The target was a plasmid stabilization system protein from Methanoregula, possibly a single domain of it. The site combined its N-terminal strand with the neighbouring helices, and the binder was a nanobody, numbered here sequentially along its chain.

Target sequence: MKSALYFADEQTRQAFSLLASGRAEEQEIHRQLNLVFDTIAADPFCGIQVPKRLIPKVYLTKYGIDNLWKYNFHKSWRLVYSIAGNGTQLVTIIIEWLPHKEYERRFGY

Starting nanobody: QVQLVESGGGLVQPGGSLRLSCAASGSISGASYVGWYRQAPGEQRESVASMFRDGSTKYADSVKGRFTISRDNAKNTVALQMNSLKPEDTAVYYCHANDLEGWLLNLYWGQGTQVTVSS

Modelled complex:
């Protein structure tokens, strides 16, 4: 199932744009995210759904979403996103991408 | 909508050179990223060369020093000069760009051009 890709807010959009003009590490993440986004757009259900009780409340309140998904990429990074409908197609809401340490901190592991 | 069309692929002997070109049907001058990817049979698509909006470039380790990405904004094209080609460079090569329309992320891929390095 194909989906349209949207960034969740201006902060997320700017963070992606800055990767493209950043240092070598940031540009590598940008290159990897282009591949990840293509995969997620083609089938947003290919990730792992986070059980609702384990979703950090900040995602629910800040972004107004009722589901959260993750996708592992590039060594130990995770893409965090949500899936919604807009009446005619699925929408993938891109929230953030985190290295392993930040993901564990955010999700309380 | 932007369409990307690759050209310049073909059969070449090891040590030879090819120049790939990617023509865009719409403007990509403001794209945050343009790049070349490749895919050999049975393998995942991998990044080969990237050019970012500030003009900086990045290359896969396997092609550094042999491949050069360039952009011609007047012709609305992106090129990949491939020198000292090896059999392991054999793959379909894809042009890619991304573009932001507000918070909407558009991804564009060409249909690919075959490069075969064989004696």
């Amino acid at each position: 199932m194909k989906s349209a890709l949207y960034f969740a807010d201006e902060q997320t959009r700017q963070a992606f744009s800055l990767l493209a003009s950043g240092r070598a590490e940031e540009q590598e993440i940008h290159r990897q995210l282009n591949l990840v986004f293509d995969t997620i757009a083609a089938d947003p259900f290919c990730g792992i759904q986070v059980p609702k009780r384990l979703i950090p409340k900040v995602y629910l309140t800040k972004y107004g979403i009722d589901n959260l998904w993750k996708y592992n990429f590039h060594k130990s990074w995770r893409l965090v996103y949500s899936i919604a409908g807009n009446g005619t197609q699925l929408v993938t809401i891109i929230i953030e991408w985190l290295p392993h340490k930040e993901y564990e901190r955010r999700f309380g592991y | 909508q932007v369409q990307l069309v690759e050209s310049g692929g073909g059969l070449v002997q090891p040590g030879g050179s090819l120049r790939l070109s990617c023509a865009a049907s719409g403007s990509i001058s403001g794209a945050s990223y343009v790049g070349w990817y490749r895919q050999a049979p049975g393998e995942q698509r991998e990044s080969v060369a990237s050019m970012f909006r500030d003009g900086s470039t990045k290359y896969a380790d396997s092609v550094k020093g042999r491949f050069t990405i360039s952009r011609d904004n007047a012709k609305n094209t992106v090129a990949l000069q491939m020198n000292s080609l090896k059999p392991e460079d054999t793959a379909v090569y894809y042009c890619h760009a991304n573009d932001l329309e507000g918070w909407l992320l558009n991804l564009y891929w060409g249909q690919g051009t075959q490069v075969t390095v064989s004696s």

Every structure and outcome here came from computation, not from measurement. Each candidate carried substitutions in the binder and was compared with the parent, the best design up to that point.

## Candidate 1: N98F/L105I

In CDR3, N98 hydrogen-bonded to target H30 and N34, while L105 paired its backbone with target L5 and lay against F7 and F37. The variant was predicted to associate less readily than the parent. It had no reliable pose, and neither substitution could be blamed alone.

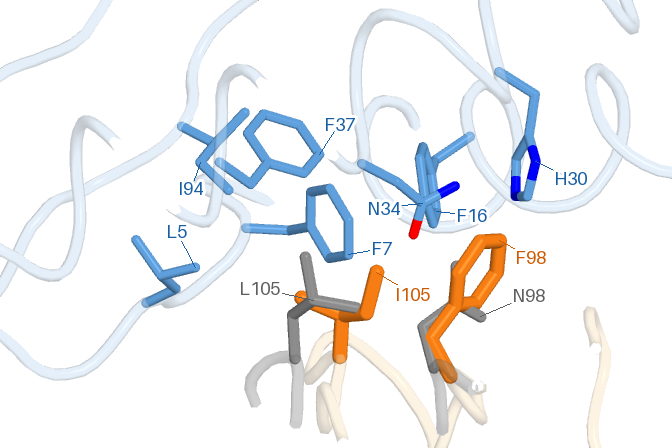
N98F/L105I overlaid on the parent's pose near target L5, F7, H30 and N34, with old side chains gray, new ones orange and target residues blue. Each close-up shows one of several predicted models, with close polar atoms joined by dashes; a bond that most other predictions lack is treated as absent in the text.

## Candidate 2: N98K/L104I

N98 again offered its amide to target H30 and N34, and L104 rested on target Y6. Modelled binding was far stronger, making this the new parent. The pose shifted: K98 hydrogen-bonded to target N34 and formed a salt bridge with D38, while I104 stayed on Y6. The charge pair was a plausible cause, though the substitutions were not separated.

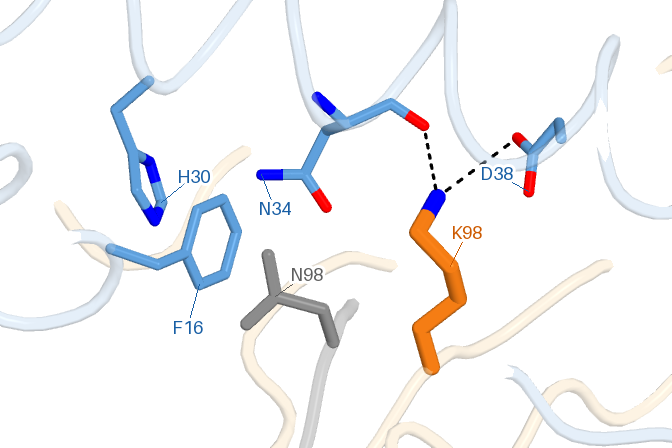
N98K with target F16, H30, N34 and D38.

## Candidate 3: L105I

L105 paired with target L5 and leaned on F37. The predicted verdict was a large loss. No dependable pose emerged; perhaps isoleucine's branch near the backbone fitted this arrangement poorly.

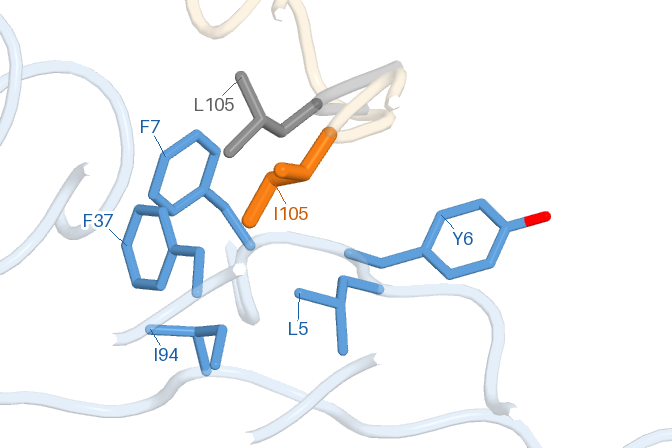
L105I with target L5, F7 and F37.

## Candidate 4: S32Y

In CDR1, S32 only grazed target N34. The variant was a stronger predicted binder and became the parent. Y32 reached target F16 and H30 and hydrogen-bonded to N34, probably covering surface that serine was too short to use.

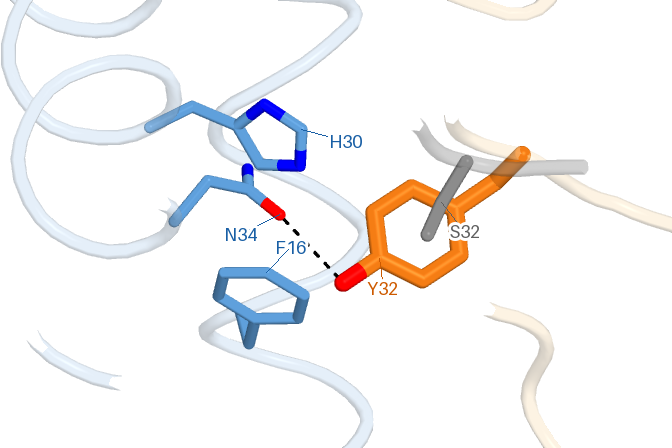
S32Y with target F16, H30 and N34.

## Candidate 5: W103I/I104A

W103 paired its backbone with target F7 and touched D9 and E10, while I104 lay on Y6. Computed binding went up, and both substitutions were carried forward. I103 kept the pairing and nestled against target F7 and D9, and A104 still met Y6. Bulk seemed unnecessary here, though neither substitution earned the credit alone.

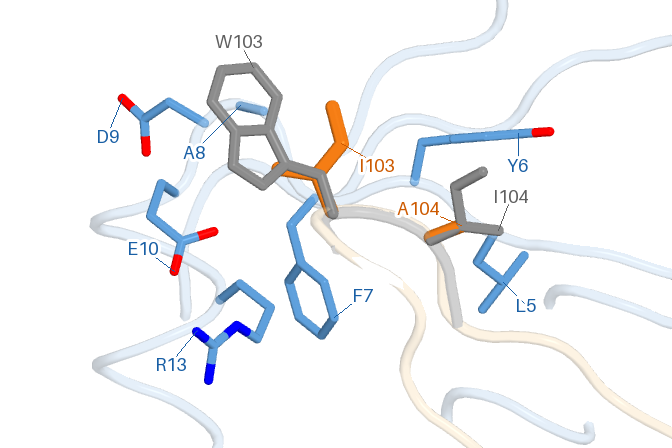
W103I/I104A with target Y6, F7, D9 and E10.

## Candidate 6: Y33R/A104L

Y33, in CDR1, rested against target N34, and A104 against Y6. This variant was predicted to associate far less readily and found no settled pose. Leucine had occupied position 104 at the start, which cast suspicion on the arginine without isolating it.

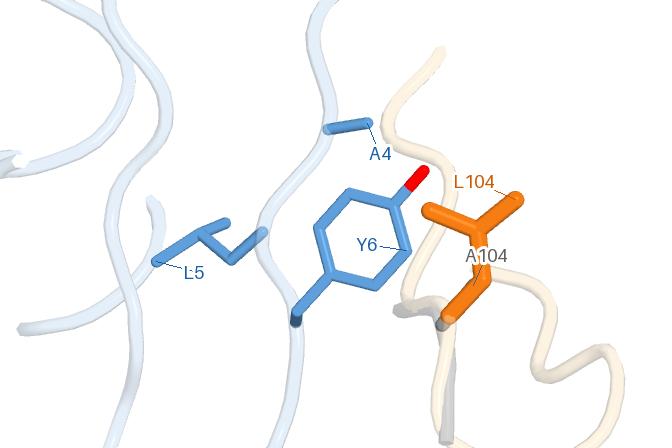
A104L with target A4, L5 and Y6.

## Candidate 7: L107I/Y108Q

In CDR3, L107 paired its backbone with target S3 and fitted against A4, D38 and A41, while Y108 touched K2. Modelled binding was much weaker than the parent's. I107 only brushed the target, Q108 held no steady contact, and binder W109 lost its backbone bond to target M1. This end of the strand pairing appeared to have come loose.

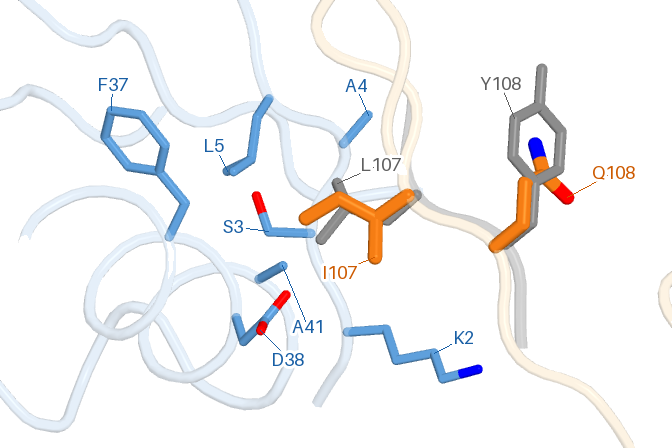
L107I/Y108Q with target K2, S3, D38 and A41.

## Candidate 8: L105I

In the current parent, L105 paired with target L5 and touched both F7 and F37. The predicted verdict was neutral, and leucine stayed. I105 reproduced all those contacts. The same substitution had fared badly in candidate 3, so its cost apparently depended on the surrounding residues.

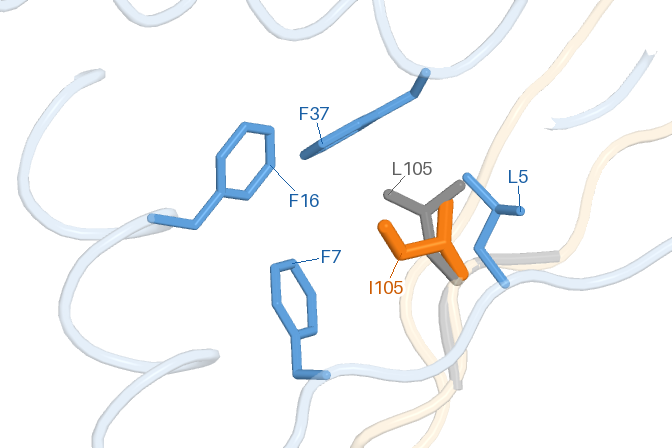
L105I with target L5, F7, F16 and F37.

## Candidate 9: L107I

L107 lay between the target's strand, at S3 and A4, and its helix, at D38 and A41. The variant was a weaker predicted binder. I107 retained the backbone bond to S3 but packed only against target L5, suggesting that leucine's shape was needed to reach the helix.

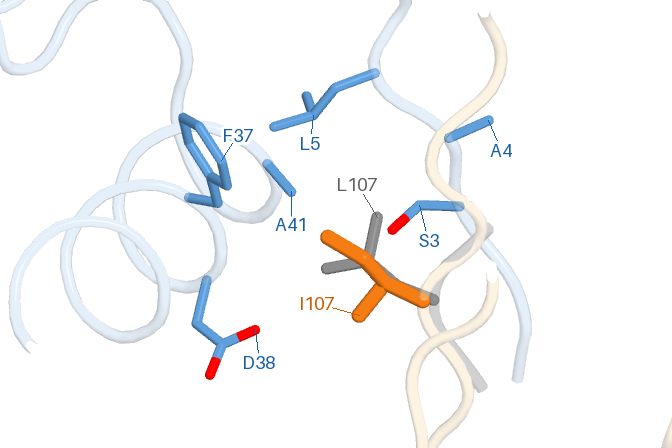
L107I with target S3, L5, D38 and A41.

## Candidate 10: K98E

K98 hydrogen-bonded to target N34 and formed a salt bridge with D38. Computed binding fell sharply, and no trustworthy pose remained. Glutamate would have faced the target's aspartate with a like charge, probably turning attraction into repulsion.

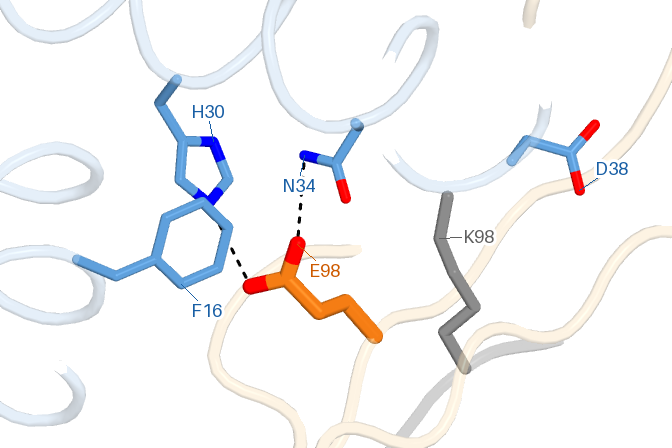
K98E with target N34 and D38.

## Candidate 11: L100F/L105G

In CDR3, L100 skimmed target F7, R13 and S17, while L105 sat against L5, F7 and F37. The variant was predicted to associate much less readily and lacked a clear pose. Glycine would have stripped away hydrophobic contact and loosened the backbone, although the phenylalanine may also have contributed.

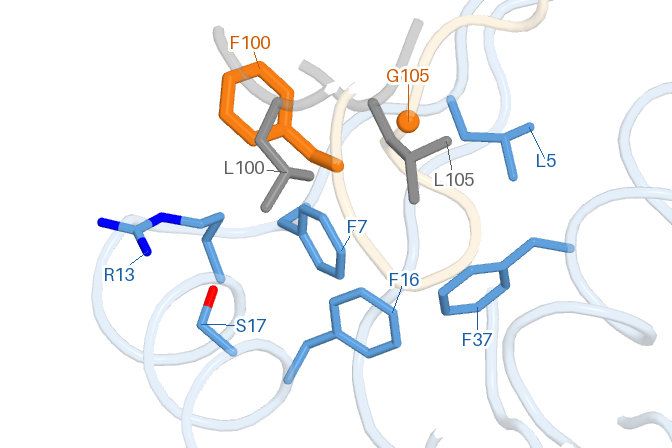
L100F/L105G overlaid on the parent's pose near target L5, F7, R13 and F37.

## Candidate 12: G102F/L107E

G102, in CDR3, scarcely met target E10 and R13, while L107 tucked against A4, D38 and A41. Modelled binding was far weaker, with no convincing pose. An acid beside target D38 was one likely problem, and losing glycine's flexibility in the loop could have been another.

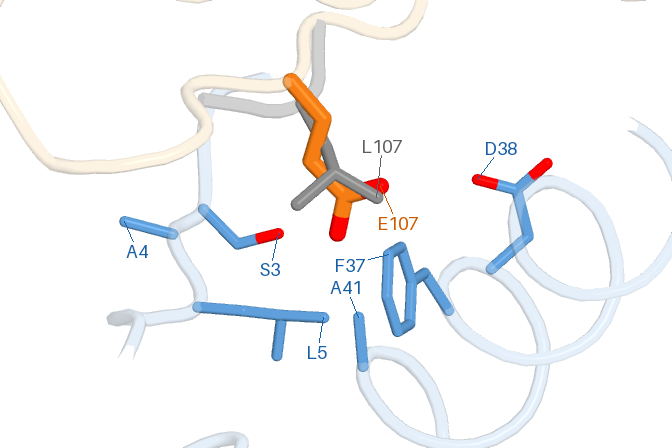
L107E overlaid on the parent's pose near target S3, D38 and A41.

## Candidate 13: H96F

H96, at the base of CDR3, touched and hydrogen-bonded to target D38. The predicted verdict was a heavy loss. F96 hardly reached D38, and its ring had no hydrogen-bond donor, which probably left the carboxylate less well satisfied.

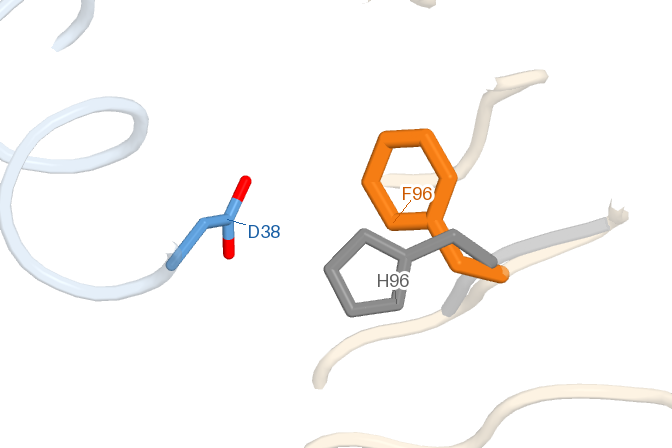
H96F with target D38.

## Candidate 14: I103Y

I103 paired its backbone with target F7 and packed against F7 and D9. The variant was a poorer predicted binder. Y103 kept the pairing but lay on target D9 and E10, much as tryptophan had. Isoleucine's own contact with F7 may have been worth more.

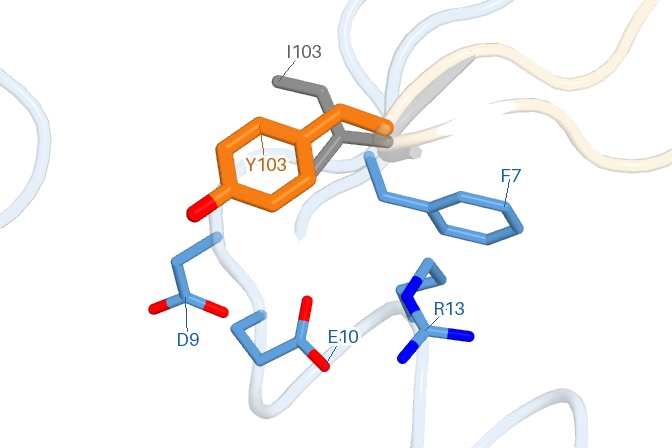
I103Y with target F7, D9 and E10.

## Candidate 15: F52Y/K98S

F52, in CDR2, lay across target H30, R31 and N34, and K98 engaged N34 and D38. Computed binding dropped steeply, leaving no credible pose. Serine could not have preserved the salt bridge, but the effect of tyrosine's added hydroxyl was not tested separately.

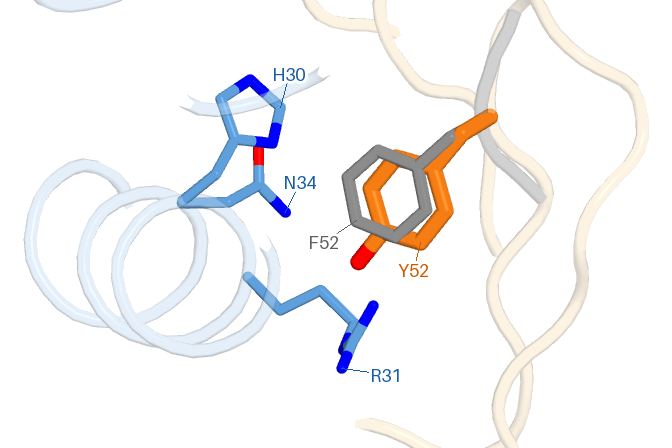
F52Y overlaid on the parent's pose near target H30, R31 and N34.

## Candidate 16: Y32F

Y32 touched target F16 and H30 and hydrogen-bonded to N34. The variant was predicted to associate less readily. F32 packed against target F16 and N34, but the hydrogen bond and the H30 contact were gone, implying that the hydroxyl helped position the ring.

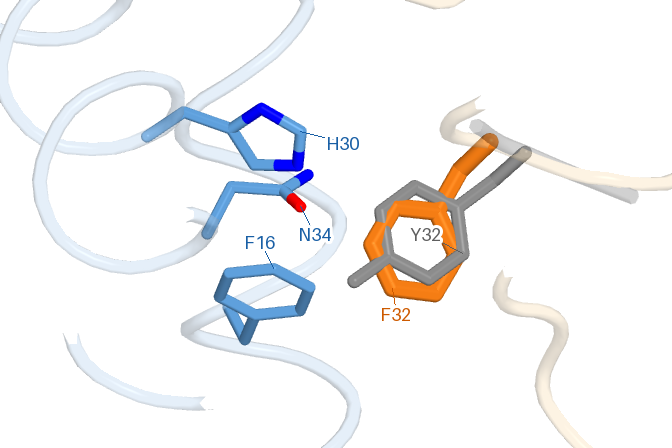
Y32F with target F16, H30 and N34.

## Candidate 17: K58D

In CDR2, K58 formed a salt bridge with target E28 but also sat near the positively charged R31. Modelled binding was stronger, and this became the parent. D58 gave up the salt bridge and rested against R31 without forming a new one. Relief of the repulsion probably outweighed the lost pairing.

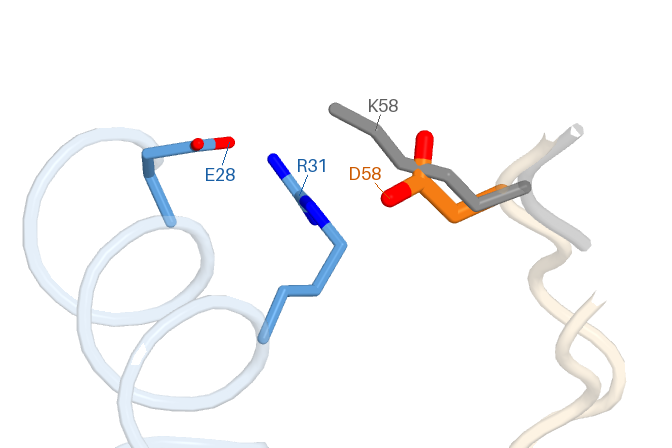
K58D with target E28 and R31.

## Candidate 18: Y33W/L107Q

Y33 touched target N34, while L107 paired with S3 and contacted A4, D38 and A41. The predicted verdict was a large loss. W33 still met N34, but Q107 lost the backbone bond and touched only target L5. That pointed to the glutamine, though it did not clear the tryptophan.

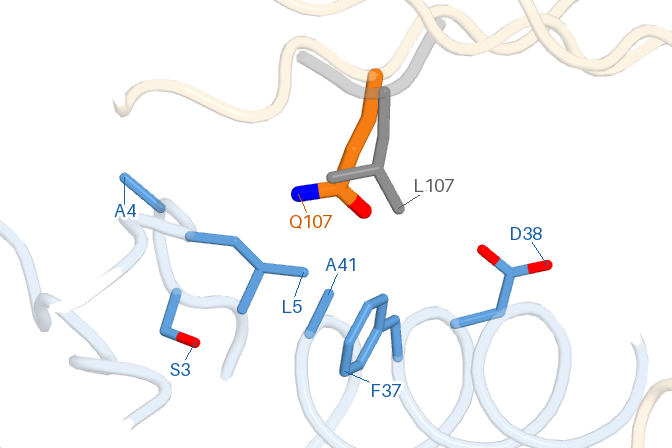
L107Q with target S3, L5, D38 and A41.

## Candidate 19: L107H

L107 again bridged target S3 and A4 to D38 and A41. The variant was a much weaker predicted binder. H107 touched target L5 and D38 but lost the S3 pairing, and binder H96 lost its hydrogen bond to D38. A rigid, polar ring seemed a poor fit for this space.

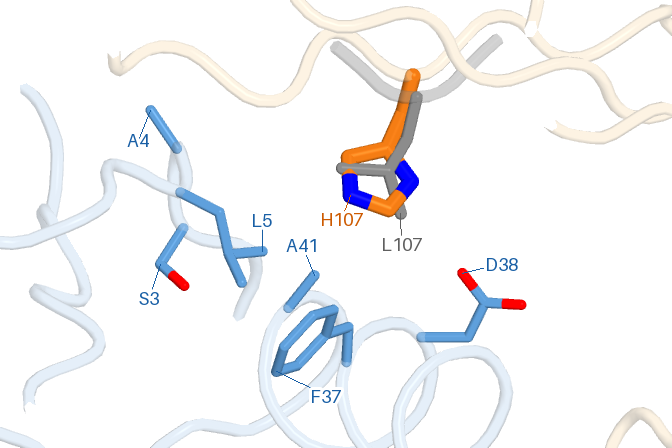
L107H with target S3, L5, D38 and A41.

## What the target wanted

The best design was candidate 17, which carried S32Y/K58D/N98K/W103I/L104A relative to the start. It was predicted to bind far better than the starting nanobody, with a confidently modelled interface.

Final nanobody: QVQLVESGGGLVQPGGSLRLSCAASGSISGAYYVGWYRQAPGEQRESVASMFRDGSTDYADSVKGRFTISRDNAKNTVALQMNSLKPEDTAVYYCHAKDLEGIALNLYWGQGTQVTVSS

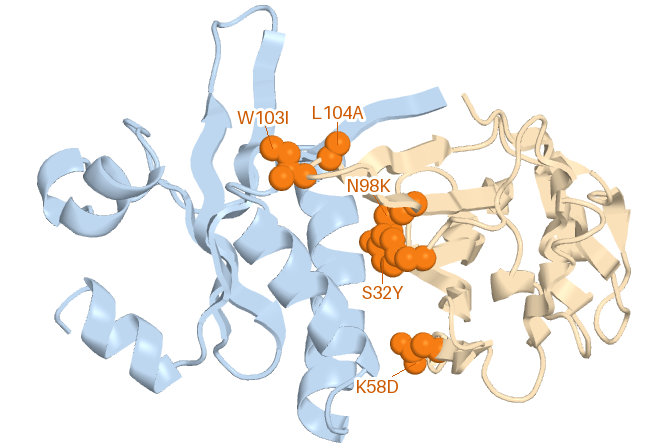
The final complex, with the target pale blue, the binder pale orange and side chains that differ from the start as orange spheres.

The predictions favored a binder that extended the target's N-terminal strand, with binder residues 103, 105, 107 and 109 pairing their backbones with target F7, L5, S3 and M1. Along that stretch they preferred isoleucine to tyrosine at 103, accepted alanine at 104, and favored leucine at 105, where isoleucine was tolerated in only one setting. Position 107 was especially demanding: every variant that replaced its leucine fared worse.

On the helical side, the predictions favored hydrogen-bond donors and positive charge around target D38, supplied by binder Y37, H96 and K98. They favored tyrosine at 32, with its ring on target F16 and H30 and a hydrogen bond to N34, and aspartate over lysine at 58, beside target R31. The aromatic binder residues Y33 and F52 completed this face, though neither was varied alone. The things to avoid were acids near target D38, a nonpolar ring at binder position 96, a positive charge beside target R31, and anything that unfastened the strand pairing.